# Binding a DUF4398 domain, side chain by side chain

A histidine in the target, a DUF4398 domain-containing protein from Betaproteobacteria, both packs against and hydrogen-bonds to the lone tryptophan of a 64-residue helical minibinder. All structures and binding outcomes here are computer predictions, not measurements.

Target: MKLTLNATKTVAASLLLGVVLAGCSSGPPIPSPQLLQRIESAHTPADHESLAQYYEGEATAARTRAAEHRKMAKAYQGMPTGGKGNNNMPSYHDSLATQADSSAADFAKLAEIHRRMAATEKP

Starting binder: MTREERKRELERKRGIVEGFIQAYEALLRWNERTGRDLAPEMEEQLARFERTLAEVLEAEREAA

Computed backbone of the complex, before any changes:
């Protein structure tokens, strides 16, 4: 833990790329090296506004996914299963919905920060 | 939830959290270069995701 933030961050970027692809089913975008370069090279209000629109799109997609998972969880709850057979589907989809909503909030926060960077400097 | 579903969920969550960490680290490098006073909110978010990452890594060890 003694490395400077800059050096540690560079190494972590390489590590994250491999993990992102392994976990994907069109979930929230996990930064590629290209996305990270866009963020680091953003210099103008227009660059930051473009990134804000990107993250708002991701927030909207995540909210849609959460709604879909909630519909699936409700459908499984409505099935007449008196026993404990394969009853984990409602809680599985509720968990995915909760994760998607959490990601949507996090994307919306990033979008808000970029919009503030694009706007005039008024704290 | 099955063990395999739990492992997949944790891997998915780890990737998402690591991605947000990298995004905020890039923003902080930008903020440092410009001398703007936006770092406190970015640092708060970075710290939150770093704590979440630690929790996910511990959970992955327990699930392995």
């Amino acid at each position: 833990m003694k490395l400077t933030l800059n050096a540690t961050k560079t190494v972590a970027a390489s590590l994250l790329l491999g993990v992102v692809l392994a976990g994907c089913s069109s979930g929230p975008p996990i930064p590629s090296p290209q996305l990270l370069q866009r963020i680091e090279s953003a210099h103008t209000p227009a660059d930051h506004e473009s990134l804000a629109q990107y993250y708002e799109g991701e927030a909207t997609a995540a909210r849609t996914r959460a709604a879909e998972h909630r519909k699936m969880a409700k459908a499984y709850q409505g099935m007449p299963t008196g026993g404990k057979g394969n009853n984990n589907m409602p809680s599985y989809h509720d968990s995915l919905a909760t994760q998607a909503d959490s990601s949507a909030a996090d994307f919306a926060k990033l979008a808000e920060i970029h919009r503030r960077m694009a706007a005039t400097e008024k704290p | 939830m099955t063990r395999e579903e739990r492992k997949r969920e944790l891997e998915r969550k780890r990737g998402i959290v690591e991605g947000f960490i990298q995004a905020y680290e890039a923003l902080l490098r930008w903020n440092e270069r410009t001398g703007r006073d936006l770092a406190p909110e970015m640092e708060e978010q970075l710290a939150r995701f770093e704590r979440t990452l630690a929790e996910v890594l511990e959970a992955e060890r327990e699930a392995a």

That pair is target H48 and binder W30. On the same binder helix, F20, A23, Y24 and L27 cover a hydrophobic stretch including target F107, L110, I113 and M117. From the second helix, E41 forms salt bridges with target K109 and R116, and R48 with target D106. This binder is the initial working design, and all replacements are in the binder.

## 1. F to K at position 49

Introducing K in place of F49 decreases predicted affinity. This second-helix residue trades packing on target D106 for a salt bridge with it. Binder R48 already pairs with D106, so another positive charge may be worth less than the ring.

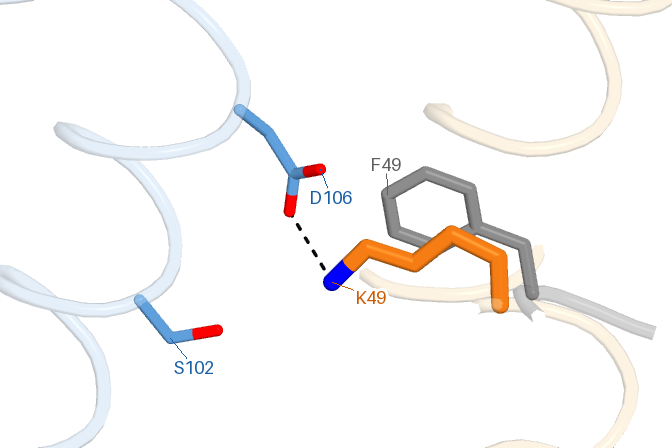
F to K at position 49, with the old side chain gray, the new one orange, and target S102 and D106 blue. Here and below, any dashes link polar atoms that lie close in one sampled model; the description keeps to bonds found in a majority of the models.

## 2. Y to F at position 24, R to E at position 36

The variant with F24 and E36 should bind far less tightly than the working design, the model predicts. Without its hydroxyl, residue 24 keeps target L110 but loses I113. Loop residue 36, previously without a steady partner, now puts negative charge near target E121. Either change could be costly.

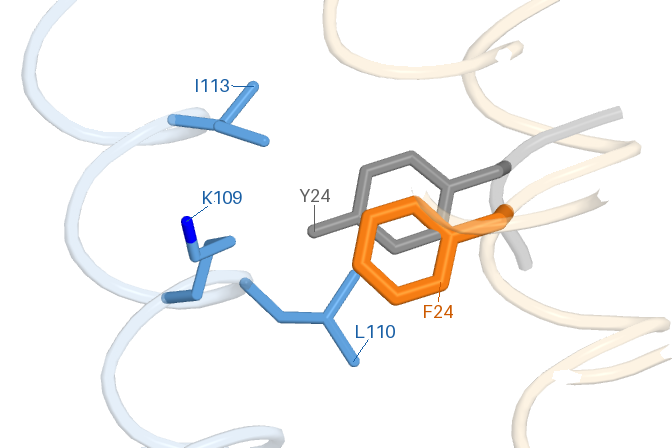
Y to F at position 24, beside target K109, L110 and I113.

## 3. E to Y at position 5, A to L at position 26

The prediction for Y5 with L26: probably a neutral change. On the first helix, residue 5 gains a contact with target Y92, while residue 26 keeps target I39 and exchanges E40 for L36. The added bulk brings no evident net benefit, and neither replacement is kept.

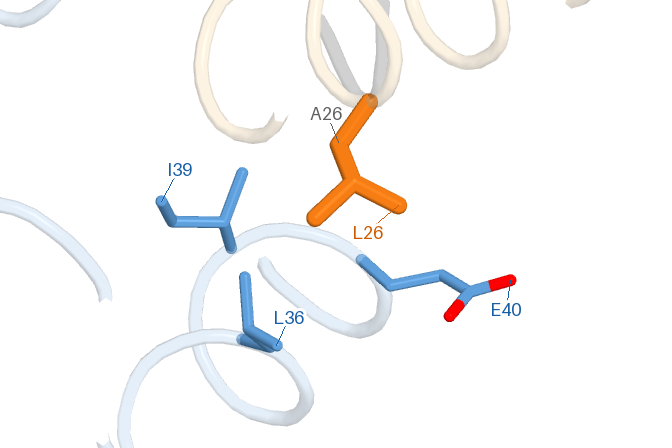
A to L at position 26, beside target L36, I39 and E40.

## 4. E to W at position 41

Introducing W in place of E41 lowers computed affinity. The tryptophan lies against target K109 and I113, but the salt bridges to K109 and R116 vanish. The binder shifts, gaining some contacts and losing others. A carboxylate likely suits this positively charged patch better.

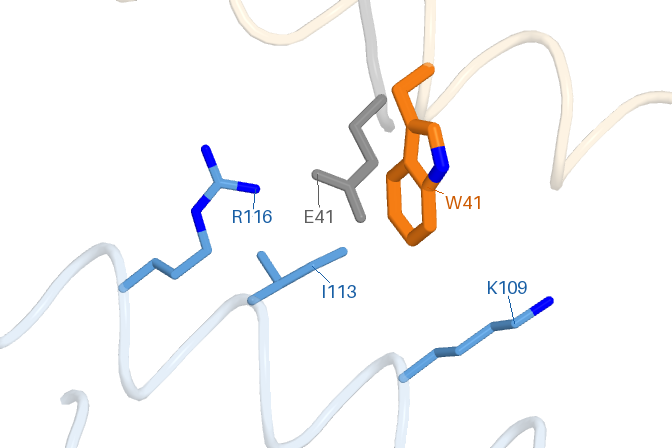
E to W at position 41, beside target K109, I113 and R116.

## 5. F to W at position 20, L to V at position 27

The variant with W20 and V27 is expected to bind much less tightly than the working design. Originally, F20 meets target D106, F107 and L110, and L27 meets I113, H114 and M117. The variant cannot be placed reliably, so crowding by tryptophan and a gap left by valine are only possibilities.

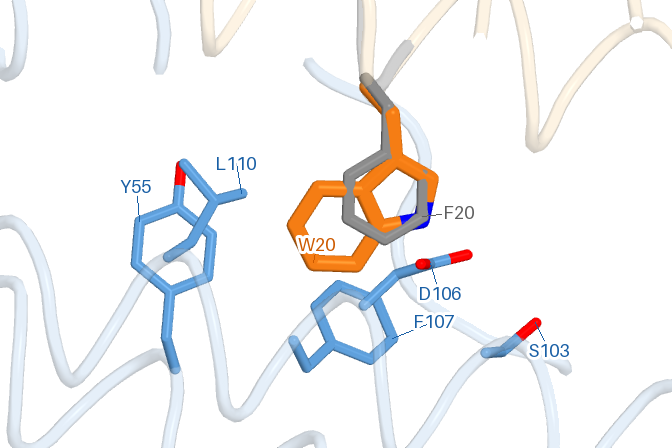
F to W at position 20, laid onto the earlier pose near target D106, F107 and L110.

## 6. L to F at position 27

The prediction for F at position 27: probably a worse binder. The ring keeps leucine's partners and adds target I39 and L110, but binder M42 loses target M117. A larger side chain may touch more residues while disturbing its neighbours' fit.

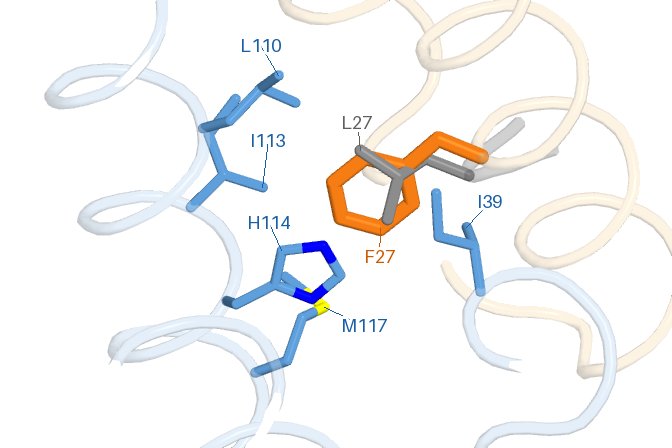
L to F at position 27, among target I39, L110, I113, H114 and M117.

## 7. Q to M at position 22, Q to R at position 45

Introducing M22 and R45 decreases modelled affinity. Methionine rests on target L36, as glutamine does. On the second helix, R45 gains a salt bridge to target D106 but still lies against K109, so repulsion between positive charges may offset the new pairing.

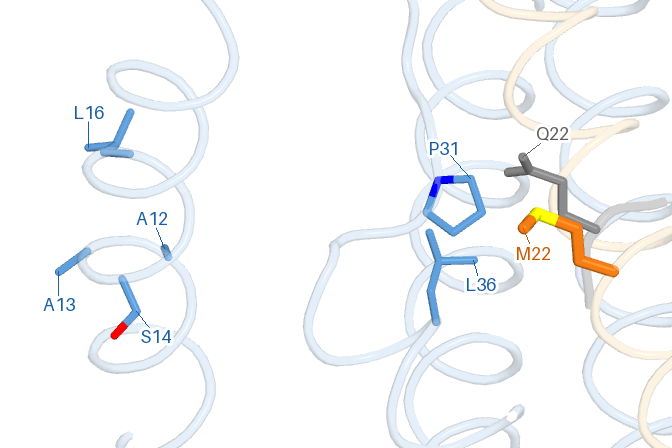
Q to M at position 22, near target P31 and L36.

## 8. R to D at position 14

The variant with D14 is predicted to bind far more weakly than the working design. R14 has no steady target partner and the variant has no dependable placement, so contacts do not explain this. Aspartate, a poor helix former, might destabilize the first helix.

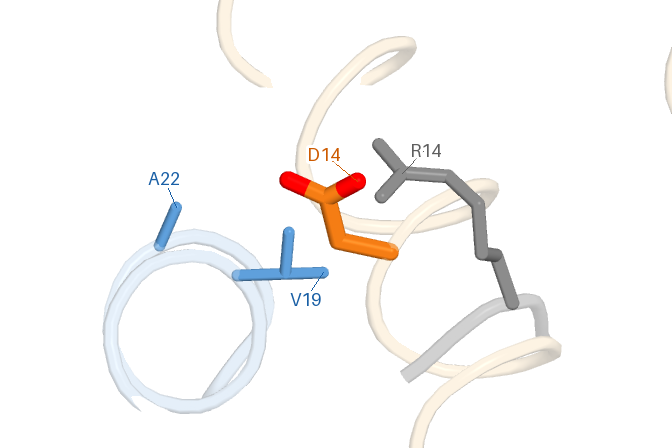
R to D at position 14, laid onto the earlier pose near target V19 and A22.

## 9. M to Q at position 1

The prediction for Q at position 1: probably neutral. At the binder's tip, methionine has no steady partner and glutamine only grazes target N88. The working design keeps M1.

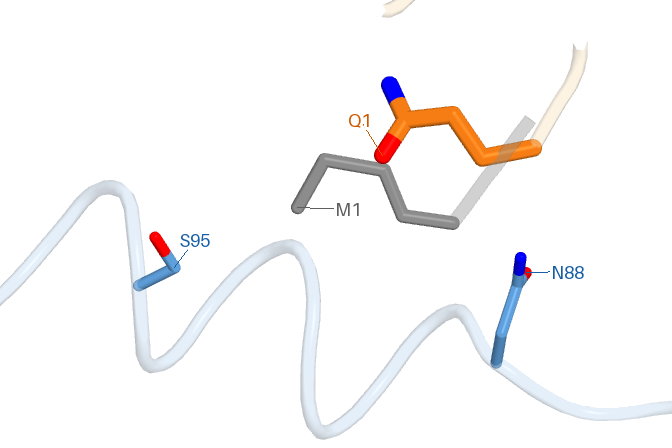
M to Q at position 1, near target N88 and S95.

## 10. Q to I at position 22, Y to I at position 24

Introducing I22 and I24 sharply reduces predicted affinity. Q22 normally contacts target L36, and Y24 spans target L110 and I113, but the variant's position on the target is uncertain. Losing the aromatic ring could matter, as could adding two beta-branched residues to one helix.

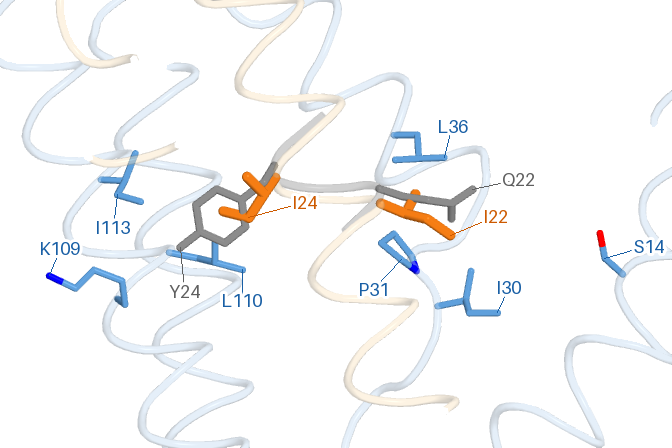
Q to I at position 22 and Y to I at position 24, with target L36, L110 and I113.

## 11. R to W at position 14, E to Y at position 18

The prediction for W14 with Y18: probably a much worse binder. Neither original residue steadily touches the target. W14 now meets target P28 and P29, Y18 meets P29, I30 and P31, and the binder sits differently. Aromatic rings often pair well with proline, but here they may draw the binder out of a better arrangement.

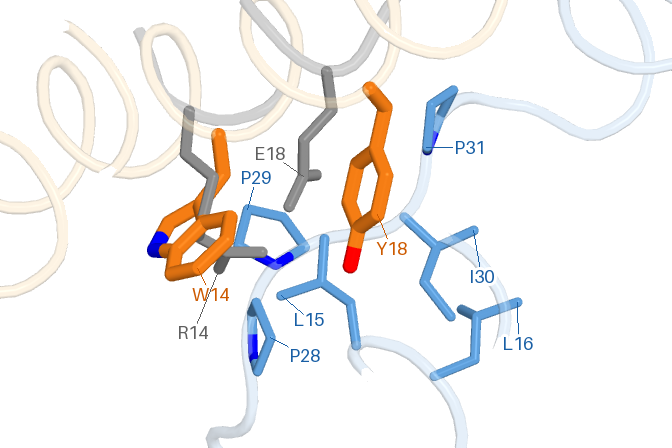
R to W at position 14 and E to Y at position 18, near target P28 to P31, with the old binder laid onto the new pose.

## 12. Y to H at position 24, R to H at position 48

The variant with both histidines is expected to bind far less tightly than the working design. No trustworthy complex emerges. Histidine, smaller and mostly uncharged, may replace neither Y24's packing on target L110 and I113 nor R48's salt bridge to target D106.

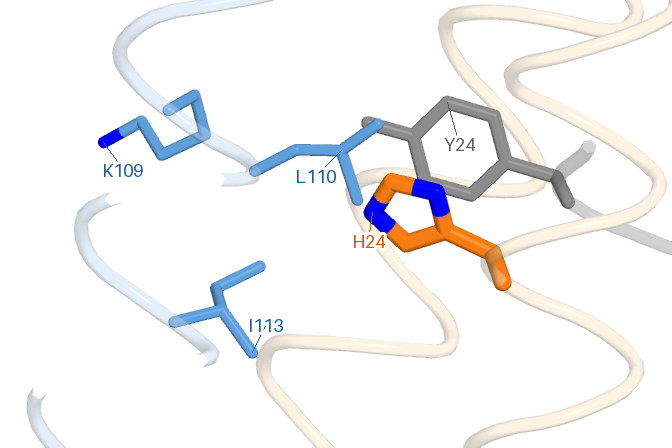
Y to H at position 24, with target K109, L110 and I113.

## 13. E to R at position 5, E to K at position 25

Introducing R5 and K25 leaves predicted affinity about unchanged. Residue 5 gains packing on target Y92, while first-helix residue 25 has no steady partner with either charge. The starting binder remains the working design.

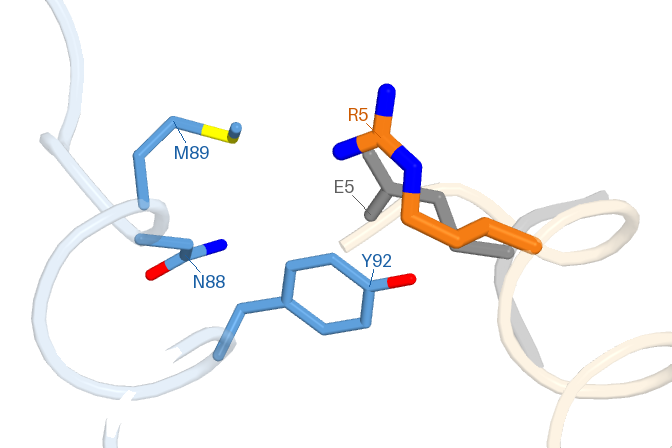
E to R at position 5, near target N88, M89 and Y92.

## 14. E to Q at position 5, T to Y at position 34

The variant with Q5 and Y34 should, by prediction, bind more tightly than the working design. Both positions previously lack steady contacts. Q5 now rests on target Y92, and Y34, ending the first helix, brushes target H43. Binder L38 also reaches target M117. The Y92 and M117 contacts occur in neutral variants too, so the cause is unclear. Both replacements carry forward.

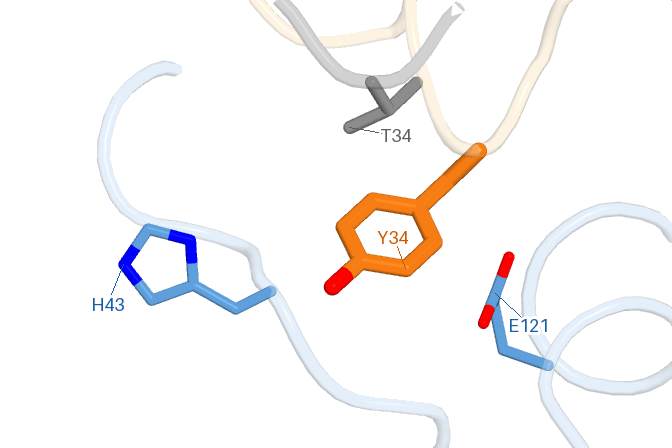
T to Y at position 34, near target H43 and E121, with the old binder laid onto the new pose.

## 15. E to F at position 9, R to K at position 36

The prediction for F9 with K36: probably a better binder. In the working design, first-helix E9 hydrogen-bonds to target S95 and Q99. F9 packs against both and makes a backbone hydrogen bond with Q99, which also gains a bond from binder R12. In the loop, K36 forms a salt bridge with target E121 that arginine lacks. Either replacement may help, and both are kept.

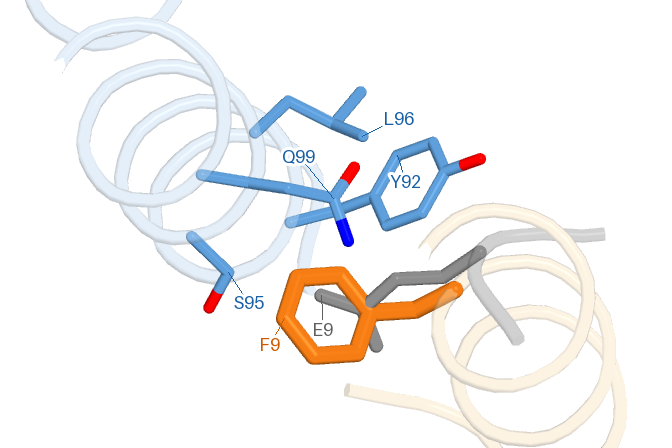
E to F at position 9, beside target Y92, S95, L96 and Q99.

## 16. A to I at position 23

Introducing I in place of A23 increases predicted affinity. In the working design, alanine only skims target P31, Y55 and L110. Isoleucine packs against P31, I39 and L110, plausibly filling spare hydrophobic space. Binder E41 gains packing on target K109 and I113, although binder L27 loses target M117. The replacement is kept.

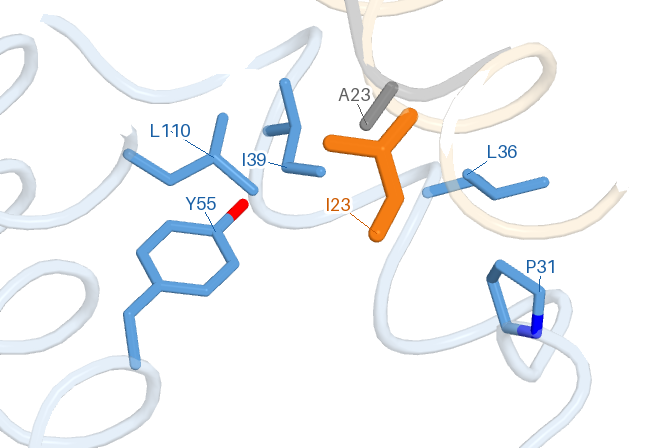
A to I at position 23, among target P31, L36, I39, Y55 and L110.

## What this target wants from a binder

The best design carries Q5, F9, I23, Y34 and K36. Its interface is confidently modelled, and its predicted binding is far better than the starting binder's.

Final binder: MTREQRKRFLERKRGIVEGFIQIYEALLRWNERYGKDLAPEMEEQLARFERTLAEVLEAEREAA

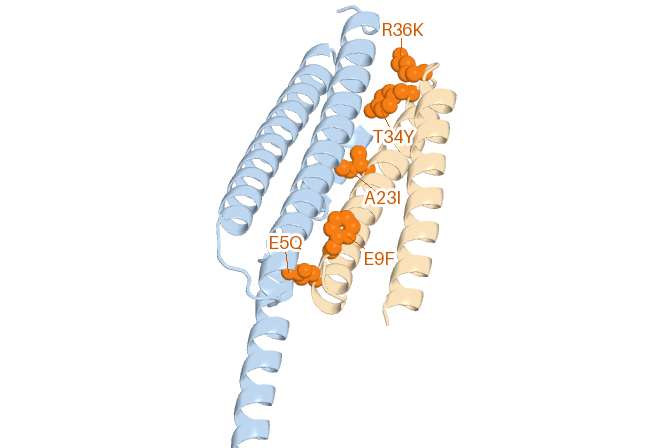
The final complex, with the target pale blue, the binder pale orange and side chains that differ from the start as orange spheres.

The predictions favor a hydrophobic first-helix face against target I39, F107, L110 and I113: aromatic F20 and Y24, with aliphatic I23 and L27. I23 is the only gain isolated by a single replacement. Binder W30, never varied, rests on target H48 and M117.

Around that core, they favor complementary charges: binder E41 with target K109 and R116, R48 with D106, R29 with E40, and K36 with E121. Binder Q5, F9 and Y34 extend the packing to target Y92, Q99 and H43, though these, like K36, are supported only in pairs.

The predictions argue against larger rings at binder positions 27 and 41, lysine at 49 and aspartate at 14. Paired replacements also suggest keeping F20 and Y24, and avoiding like charges beside target K109 or E121 and added aromatics at positions 14 and 18.